The two chains used throughout were as follows.

Target, mitochondrial ribosomal protein S6 from Polytomella (possibly one domain of it): MPLYELLCLVKPLAKPEVATLMKGVGQRVLSKGGFITEVQSYGEQQLAYDIRRPFERYPSAHIFKMEFAAPTDSVAPLINDFKINEKFLRWVILKRPTYKRTIEELMEEVKAQENEEAKATQSA
Starting binder, a minibinder of 64 residues: MDEEEFEDWMDFLAENLAAEMERARREGDPELAEIAADRYRVHAAIYGERFEEALERARRRRAQ

The two are predicted to dock like this:
Amino acid sequence: MPLYELLCLVKPLAKPEVATLMKGVGQRVLSKGGFITEVQSYGEQQLAYDIRRPFERYPSAHIFKMEFAAPTDSVAPLINDFKINEKFLRWVILKRPTYKRTIEELMEEVKAQENEEAKATQSA
Amino acid sequence: MDEEEFEDWMDFLAENLAAEMERARREGDPELAEIAADRYRVHAAIYGERFEEALERARRRRAQ
């Protein structure tokens, strides 16, 4: 299951509304059997260049990042969710490079940690 | 991300997992159970005690 990095710029809404948008993205990933491996909210940030809409300019945006594992066929529906929701101003989604730790490698580390802890407890 | 936002996110992940664990048990579906177990392992490894505590809260709420 590939890993993705998502960066979203949303309208400079109040924190609870941004949290709702973040949870909507999270729910889409989870509903496809995915995992959410990192989330970061950077709050409202001033932009180097305004984002323009037909009747509005956005000199700032709320920015959040989400790293997740999900089936490849989950990406197009997620992008469509962004396109139809006016609160999403910009988004970038990248498949993470293969030289970074994969979800499978992380799970193997967890198994190894559990075995070492069991051995330590048994030795004590 | 401030402490309150992080805890809210932990509760979101935990509630989702608690609900999936219940569904897997209710339906007796071994594939759902495996997905829930894998999600627990990954999220617990990444978020540690913060996620484990949120999951405990979510499971207690659902047991009432």
């Amino acid at each position: 299951m590939p890993l993705y990095e998502l960066l979203c710029l949303v309208k400079p809404l109040a924190k609870p509304e941004v949290a709702t948008l973040m949870k909507g993205v999270g729910q889409r990933v989870l509903s496809k059997g995915g995992f959410i491996t990192e989330v970061q909210s950077y709050g409202e940030q001033q932009l180097a260049y305004d984002i323009r809409r037909p009747f509005e300019r956005y000199p700032s945006a709320h920015i959040f990042k989400m790293e997740f594992a999900a089936p490849t066929d989950s990406v197009a529906p997620l992008i469509n969710d962004f396109k139809i929701n006016e609160k999403f101003l910009r988004w970038v989604i990248l498949k993470r490079p293969t030289y970074k730790r994969t979800i499978e490698e992380l799970m193997e580390e967890v198994k190894a940690q559990e075995n070492e802890e069991a051995k330590a407890t048994q030795s004590a | 991300m401030d402490e309150e936002e992080f805890e809210d996110w932990m509760d979101f992940l935990a509630e989702n997992l608690a609900a999936e664990m219940e569904r897997a048990r209710r339906e007796g579906d071994p594939e759902l159970a495996e997905i829930a177990a894998d999600r627990y392992r990954v999220h617990a490894a990444i978020y540690g005690e913060r996620f484990e505590e949120a999951l405990e809260r979510a499971r207690r709420r659902r047991a009432q």

Every structure and every binding outcome here was computed, not measured.

The site on the target combined three surfaces. One helix supplied Lys15, Ala19, Met22, Lys23, Gly26, Gln27 and Leu30, and a loop at Gly33 and Gly34 led from it into a strand running from Phe35 to Ser41, with Met66 on a neighboring strand. A second helix added Ile103, Leu106, Met107, Val110, Lys111 and Glu114. The surface was therefore largely greasy, with lysines toward one side and an acidic residue at the far helix. The binder's helix 1 and helix 2 were the parts that were mutated most. The starting design was not placed on the target with confidence, so its contacts could not be listed at first.

### Variant 1: Phe12Ser + Val42Lys

Phe12 sat on helix 1 of the binder and Val42 on helix 2. Without a reliable pose for the parent, neither could be assigned a target contact. The pair made a poorer predicted binder, and the parent was kept. The variant had no dependable pose either. Both mutations replaced a greasy side chain with a polar or charged one, which may have cost burial, but the contacts could not confirm it.

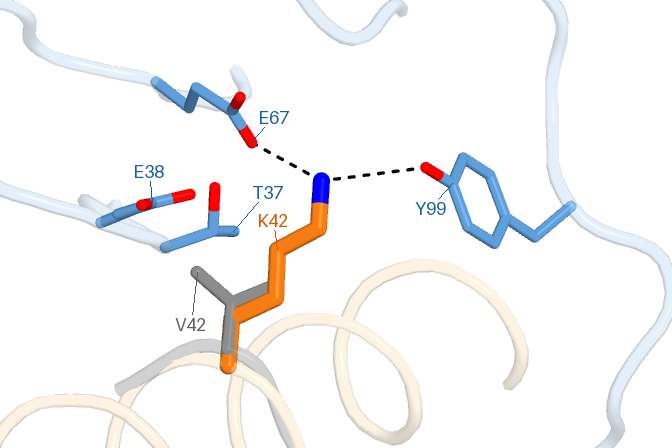
Close-up of Val42Lys, with the old binder laid onto the new pose; the old side chain is gray, the new one orange, and the target's Thr37, Glu38, Glu67 and Tyr99 blue. Dashes in these pictures mark polar contacts in a single prediction; the description keeps to bonds found in a majority of the models.

### Variant 2: Glu5Asp + Phe12Leu

Both positions were on helix 1, and the parent's contacts there were still unknown. Glu5Asp kept the negative charge on a shorter side chain, while Phe12Leu kept a greasy residue but removed the ring. The two together were expected to reduce affinity, so the parent stayed. No trustworthy contacts emerged. Loss of the aromatic ring is one possible reason, though Glu5Asp was not tested separately.

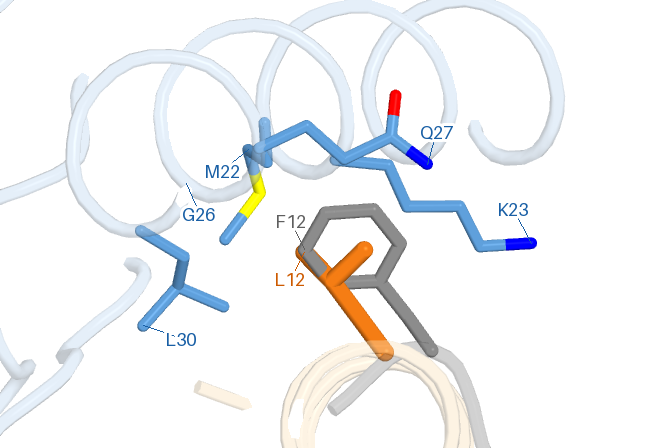
Close-up of Phe12Leu with the target's Met22, Lys23, Gly26, Gln27 and Leu30 drawn.

### Variant 3: His43Tyr

This single mutation on helix 2 exchanged one ring for a larger one carrying a hydroxyl. What His43 touched in the parent was not known. The computation gave a predicted loss, and His43 was retained. With no confident placement before or after, the contacts offered no explanation.

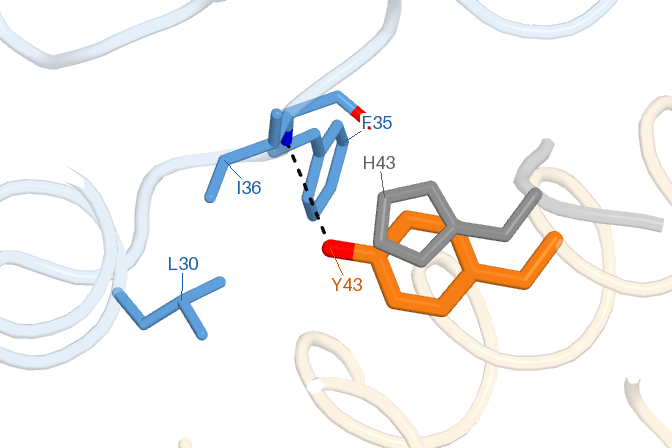
Close-up of His43Tyr with the target's Leu30, Phe35 and Ile36 drawn.

### Variant 4: Asn16His

Asn16, on helix 1, likewise had no assignable contact in the parent. Histidine brought a ring that can both hydrogen-bond and pack. The variant was a better predicted binder and became the new parent. It was now placed confidently, with His16 hydrogen-bonded to the target's Gln27 and packed against Leu30. That mixed character probably suited a spot where a polar and a greasy target residue lay side by side.

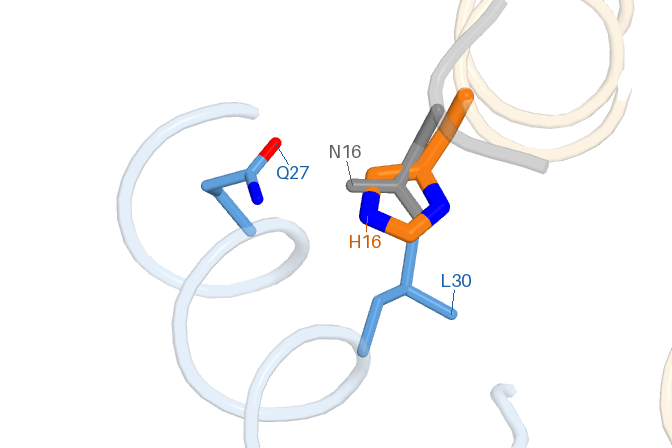
Close-up of Asn16His with the target's Gln27 and Leu30 drawn.

### Variant 5: Phe12Ser + Val42Ala

With the new parent's pose in hand, old contacts could be read. Phe12 packed against the target's Lys23, Gly26, Gln27 and Leu30, and Val42 against Phe35, Ile103 and Met107. Both mutations shortened the side chain. A large predicted loss followed, and the parent was unchanged. The variant had no confident pose. Less greasy surface at two points on the interface is the likely reason, but the pair does not show which mutation mattered more.

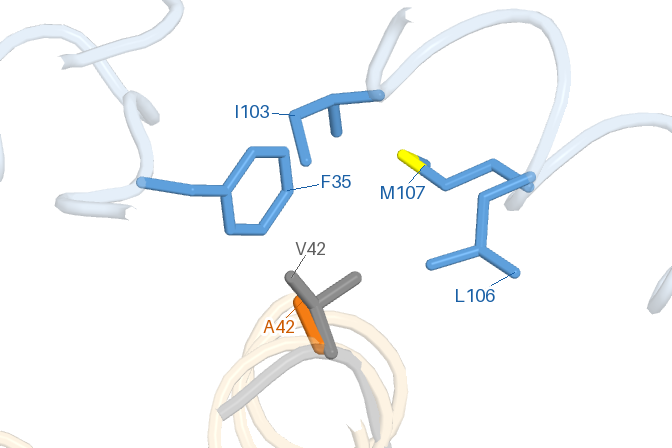
Close-up of Val42Ala, with the variant laid onto the earlier design's pose and the target's Phe35, Ile103, Leu106 and Met107 drawn.

### Variant 6: His16Asn + Ile35Phe

The first mutation returned position 16 to asparagine; the parent's His16 touched Gln27 and Leu30. Ile35, on helix 2, had no steady contact with the target. Predicted affinity was essentially unchanged, and the parent was retained. Asn16 made the same two contacts as His16, and Phe35 of the binder now packed against the target's Gly33. The new contact may have offset a small cost at position 16, but the pair cannot settle that.

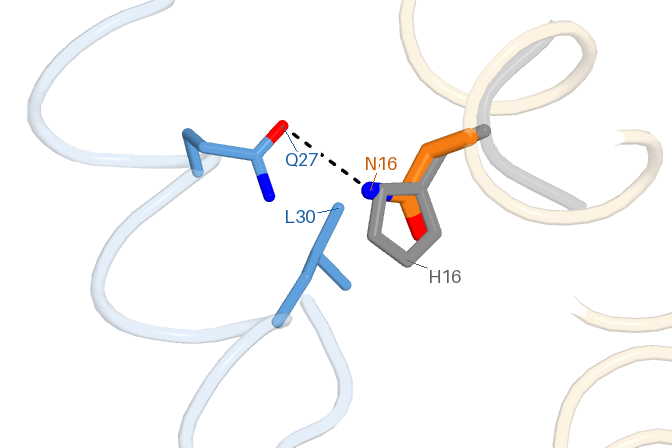
Close-up of His16Asn with the target's Gln27 and Leu30 drawn.

### Variant 7: Glu5Asp + Phe12Lys

In the parent, Glu5 packed against the target's Lys15, and Phe12 lay over Lys23, Gly26, Gln27 and Leu30. The mutations shortened the acid and put a positive charge in place of the ring. This variant was expected to reduce affinity greatly, so it was not carried forward. Neither residue could be placed reliably. A lysine near the target's Lys23 would be repelled and would lack the ring's packing, a plausible reason, though Glu5Asp may have contributed.

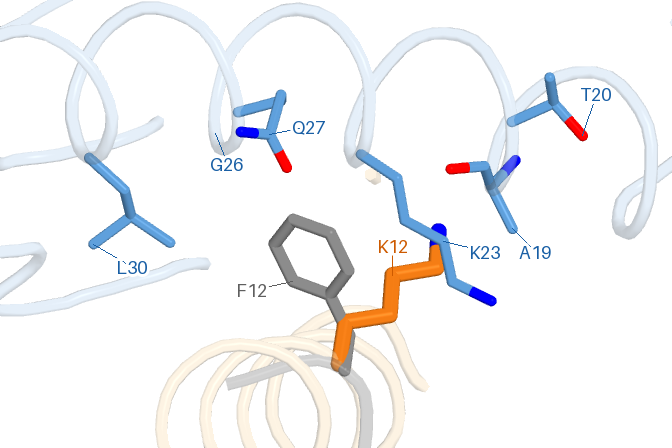
Close-up of Phe12Lys, with the variant laid onto the earlier design's pose and the target's Ala19, Thr20, Lys23, Gly26, Gln27 and Leu30 drawn.

### Variant 8: Leu13Trp

Leu13, on helix 1, made only light contact with the target's Leu30 and Ile36. Tryptophan was much bulkier. The variant was a far poorer predicted binder, and Leu13 stayed. Its pose was no longer confident. Since this mutation was made alone, the loss belongs to it; the likeliest reason is that the larger side chain did not fit.

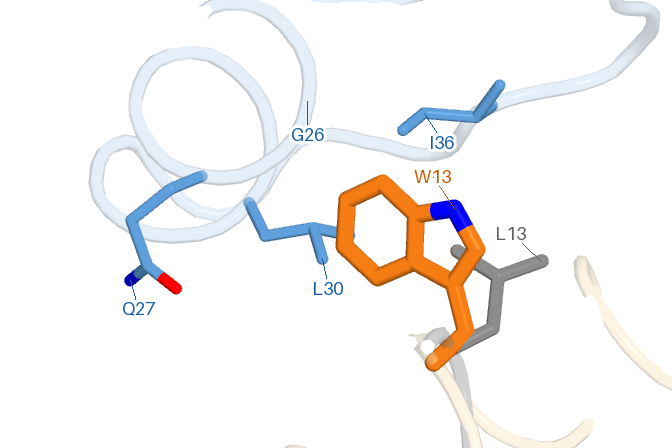
Close-up of Leu13Trp, with the variant laid onto the earlier design's pose and the target's Gly26, Gln27, Leu30 and Ile36 drawn.

### Variant 9: Asp8Asn + Leu13Phe

Asp8 formed a salt bridge with the target's Lys23, while Leu13 grazed Leu30 and Ile36. Asparagine removed the charge, and phenylalanine added bulk. Together they produced a large predicted loss, leaving the parent in place. No confident contacts remained. Losing the charge pairing and crowding position 13 could each have contributed, and this variant cannot separate them.

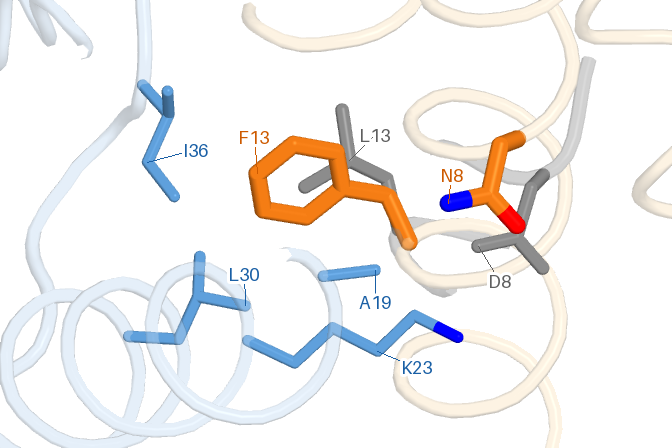
Close-up of Leu13Phe and Asp8Asn, with the variant laid onto the earlier design's pose and the target's Ala19, Lys23, Leu30 and Ile36 drawn.

### Variant 10: Trp9Leu

Trp9 of helix 1 packed against the target's Met22, Lys23, Ile36, Val39 and Met66, spanning the helix and the strands. Leucine kept the greasy character without the ring. Affinity was expected to fall sharply, and Trp9 was kept. The variant was not placed confidently. As the only change made, it suggests that a broad aromatic face was worth more here than greasiness alone.

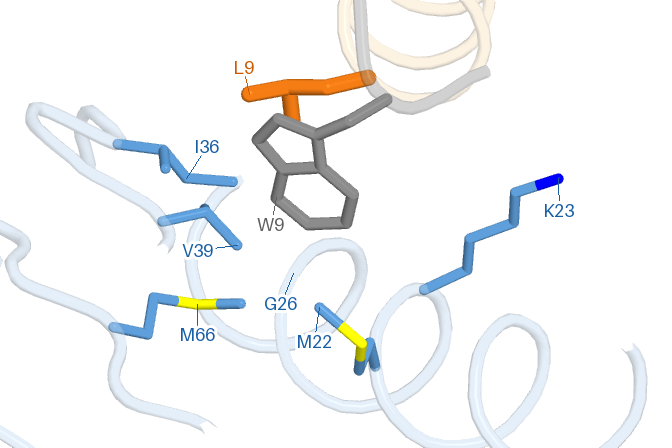
Close-up of Trp9Leu with the target's Met22, Lys23, Gly26, Ile36, Val39 and Met66 drawn.

### Variant 11: Phe12Met + Leu13Tyr

Phe12 still covered the target's Lys23, Gly26, Gln27 and Leu30, beside the light contacts of Leu13 with Leu30 and Ile36. These mutations took the ring from position 12 and put one at position 13. The result was a much poorer predicted binder, and the parent held. Neither new side chain had a reliable position. The ring may have been needed at 12 and too large at 13, but the two effects were not isolated.

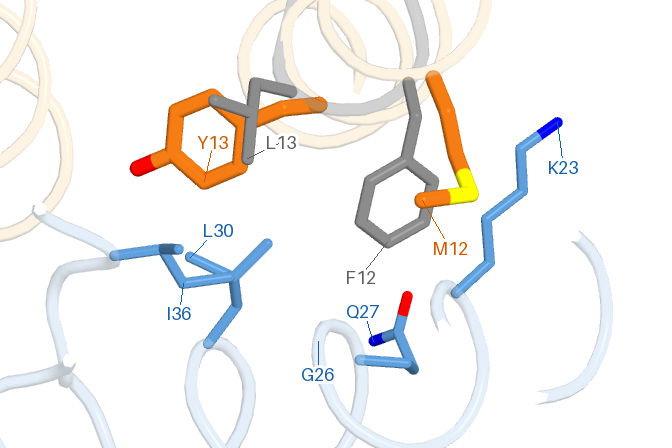
Close-up of Phe12Met and Leu13Tyr, with the variant laid onto the earlier design's pose and the target's Lys23, Gly26, Gln27, Leu30 and Ile36 drawn.

### Variant 12: Asp8Arg + Leu13Lys

The parent's Asp8 paired with the target's Lys23, and Leu13 lay lightly on Leu30 and Ile36. Both mutations introduced a positive charge. The predicted loss was large, and neither was carried forward. The pose again lacked confidence. Arginine facing Lys23 would replace attraction with repulsion, and lysine would put charge beside greasy residues; either could have done the damage.

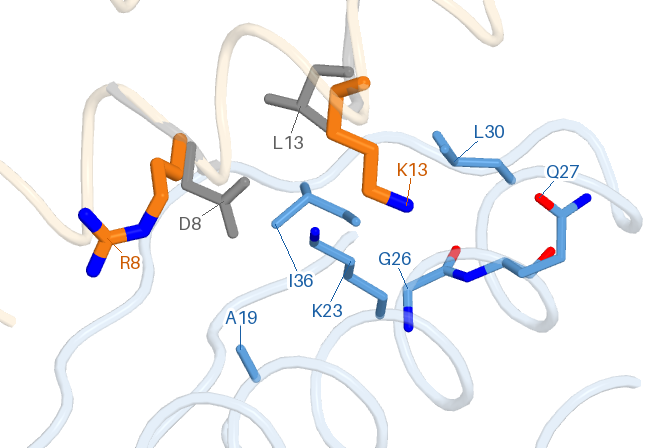
Close-up of Asp8Arg and Leu13Lys, with the variant laid onto the earlier design's pose and the target's Ala19, Lys23, Gly26, Gln27, Leu30 and Ile36 drawn.

### Variant 13: Trp9Phe + Ala44Arg

Trp9 packed against the target's Met22, Lys23, Ile36, Val39 and Met66. Ala44, on helix 2, had no steady contact. The first mutation gave a smaller ring, the second a long, charged side chain. The pair was a far better predicted binder and became the new parent. Phe9 kept all five of tryptophan's contacts, while Arg44 had yet to settle on any. The binder's Met1 now packed against Gln40 and Ser41, with a backbone-to-backbone hydrogen bond to Ser41. The smaller ring may have fitted more easily, but the gain cannot be assigned to either mutation.

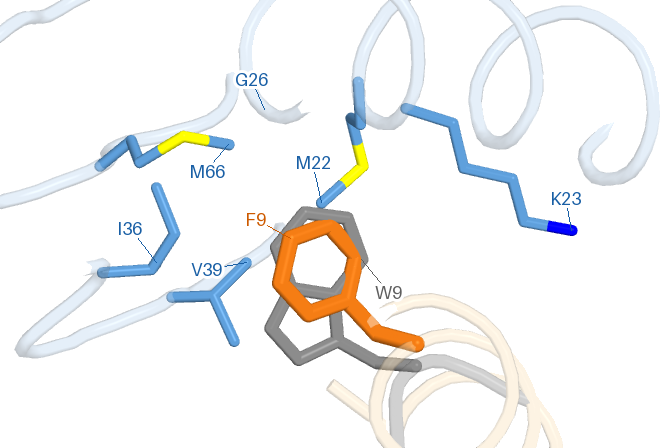
Close-up of Trp9Phe with the target's Met22, Lys23, Gly26, Ile36, Val39 and Met66 drawn.

### Variant 14: Arg41Lys + Ala45Leu

Arg41, on helix 2, packed against the target's Val110 and formed a salt bridge with Glu114. Ala45 only brushed Val110. One mutation preserved the positive charge; the other enlarged a small greasy residue. Affinity was expected to drop greatly, so the parent remained. Yet Lys41 kept both of arginine's contacts, and Leu45 packed against Leu106 and Val110. The listed contacts do not explain this loss.

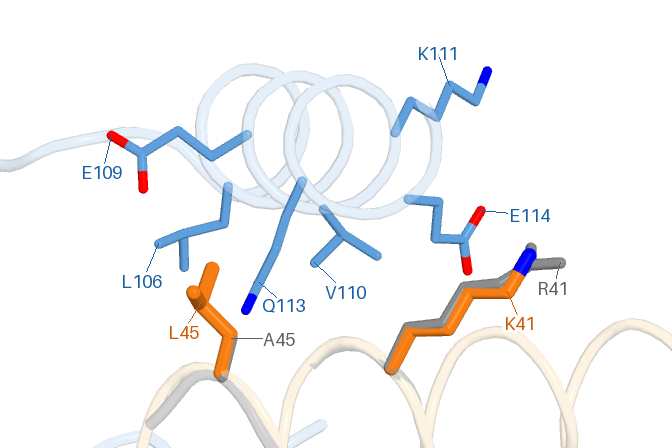
Close-up of Arg41Lys and Ala45Leu with the target's Leu106, Glu109, Val110, Lys111, Gln113 and Glu114 drawn.

### Variant 15: Phe12Leu + Arg41Ala

Phe12 held its place against the target's Lys23, Gly26, Gln27 and Leu30, and Arg41 its contacts with Val110 and Glu114. Leucine removed the ring, and alanine removed the charge and most of the length. This made a far poorer predicted binder, which was set aside. No confident contacts survived at either position. Loss of aromatic packing and of a salt bridge would both be expected to hurt, with their shares unknown.

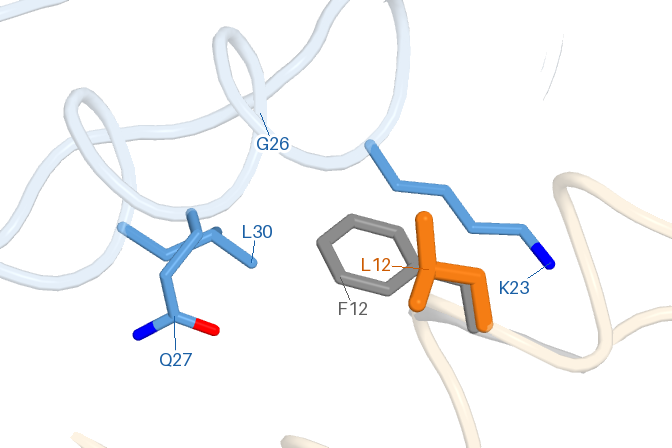
Close-up of Phe12Leu, with the variant laid onto the earlier design's pose and the target's Lys23, Gly26, Gln27 and Leu30 drawn.

### Variant 16: Leu13Met + Arg39Leu

Leu13 now packed against the target's Ile36. Arg39, on helix 2, hydrogen-bonded through its side chain to the backbone of Leu30 and Gly34, and packed against Leu30, Gly33 and Phe35. The mutations swapped one greasy residue for another and removed a charged one. A large predicted loss resulted, and the parent was kept. Met13 still met Ile36, but Leu39 kept only Phe35. Hydrogen bonds from His43 to the backbone of Ile36 and from Tyr47 to that of Glu38 also vanished. Leucine's inability to hydrogen-bond through its side chain probably mattered, though Leu13Met was not ruled out.

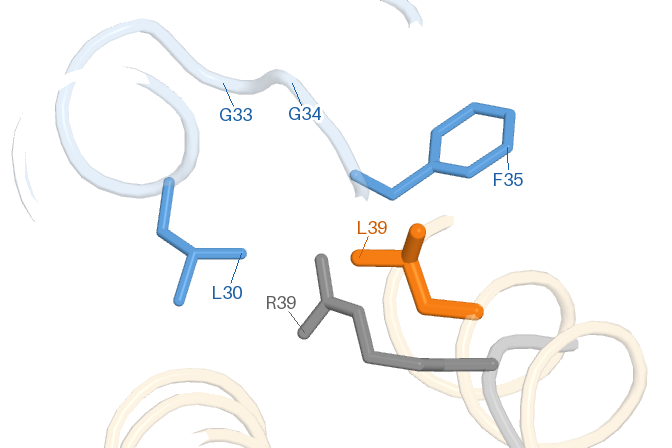
Close-up of Arg39Leu with the target's Leu30, Gly33, Gly34 and Phe35 drawn.

### Variant 17: Asp2Gln

Asp2, in the loop before helix 1, made a salt bridge with the target's Lys15. Glutamine removed the charge but stayed polar. The variant was expected to bind about as well as the parent, which was retained. Gln2 hydrogen-bonded to Lys15 instead. Elsewhere, Glu5 lost its packing on Lys15, and Ala45 gained contact with Val110. A polar contact seems to have substituted adequately for the charged one.

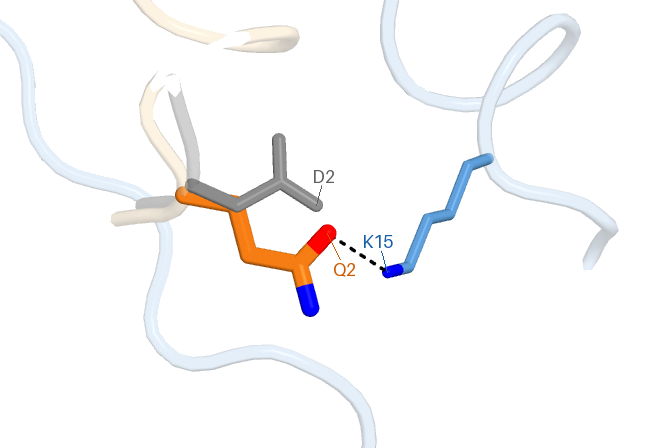
Close-up of Asp2Gln with the target's Lys15 drawn.

### Variant 18: Glu31Arg + Ile46Val

Both positions were on helix 2. Glu31 had no steady target contact, while Ile46 packed against the target's Thr37 and Leu106. The mutations reversed a charge and trimmed a greasy side chain. The pair brought a predicted gain and became the new parent. Arg31 still touched nothing steadily, and Val46 kept Thr37 but lost Leu106. Val42 gained packing on Ile103. These small shifts do not clearly explain the improvement, nor show which mutation supplied it.

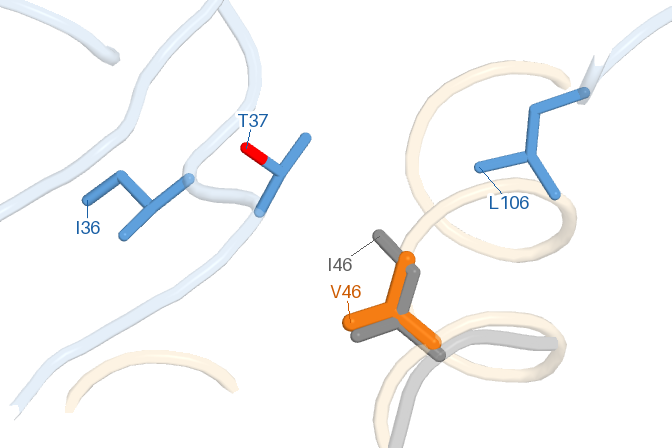
Close-up of Ile46Val with the target's Ile36, Thr37 and Leu106 drawn.

### Variant 19: Ile35Leu + His43Tyr

Ile35 had no steady contact, and His43 hydrogen-bonded through its side chain to the backbone of the target's Ile36. The mutations reshaped one greasy residue and enlarged one ring. They were expected to enhance affinity, and both were carried forward. Leu35 packed against the target's Phe35. Tyr43 kept the hydrogen bond and added packing on Ile36, while Tyr47 gained packing on Thr37 and Glu38. Extra greasy contact is a reasonable explanation, although His43Tyr alone had looked poorer in the starting design.

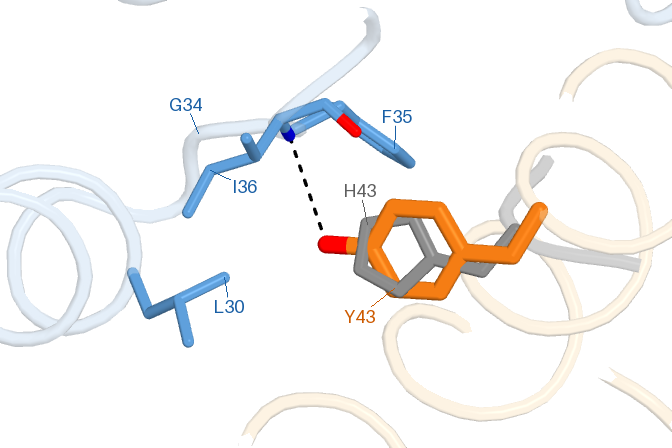
Close-up of His43Tyr with the target's Leu30, Gly34, Phe35 and Ile36 drawn.

### The overall best

The last variant was the best of the series and a far better predicted binder than the starting design. It carried Trp9Phe, Asn16His, Glu31Arg, Ile35Leu, His43Tyr, Ala44Arg and Ile46Val, and its interface was predicted with confidence. Arg44 now formed a salt bridge with the target's Glu114.

Final binder: MDEEEFEDFMDFLAEHLAAEMERARREGDPRLAELAADRYRVYRAVYGERFEEALERARRRRAQ

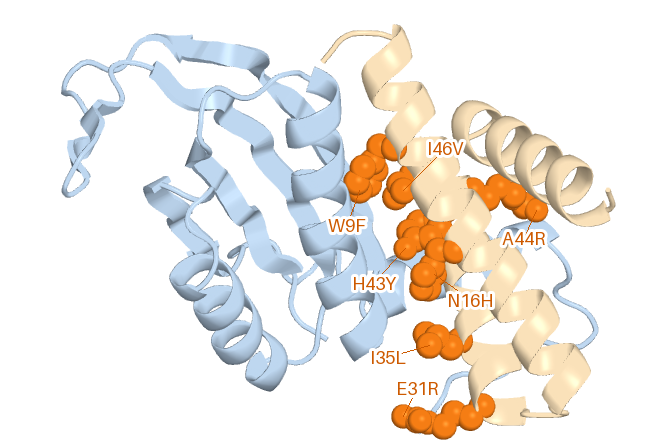
The whole final complex, with the target pale blue, the binder pale orange, and the side chains that differ from the start shown as orange spheres.

### What this target wants from a binder

The predictions favor an aromatic, greasy core on helix 1. Position 9 needs a ring over Met22, Lys23, Ile36, Val39 and Met66: leucine alone was much poorer, while phenylalanine kept every contact. Position 12 appears to want phenylalanine, since serine, leucine, lysine and methionine all accompanied losses, though always with a second mutation. Position 13 favors leucine. Tryptophan failed there by itself, and phenylalanine, tyrosine, lysine and methionine fared badly in pairs.

Charge should complement the target. An acid at position 8 suits Lys23, and its replacements did poorly, though only alongside changes at 13. At position 2, facing Lys15, a polar residue seems sufficient. Histidine at 16 was favored over asparagine when tested alone, but a later paired reversal was neutral, so that preference is tentative.

On helix 2, the predictions favor a greasy valine at 42 against Phe35, Ile103 and Met107, and arginine at 39 to reach the backbone of Leu30 and Gly34. Arginines at 41 and 44 can pair with Glu114, although the loss with lysine at 41 remains unexplained. Leucine at 35 and tyrosine at 43 looked good together, without separate credit. The main things to avoid are losing the rings at 9 and 12, adding bulk at 13, and placing positive charge near Lys23.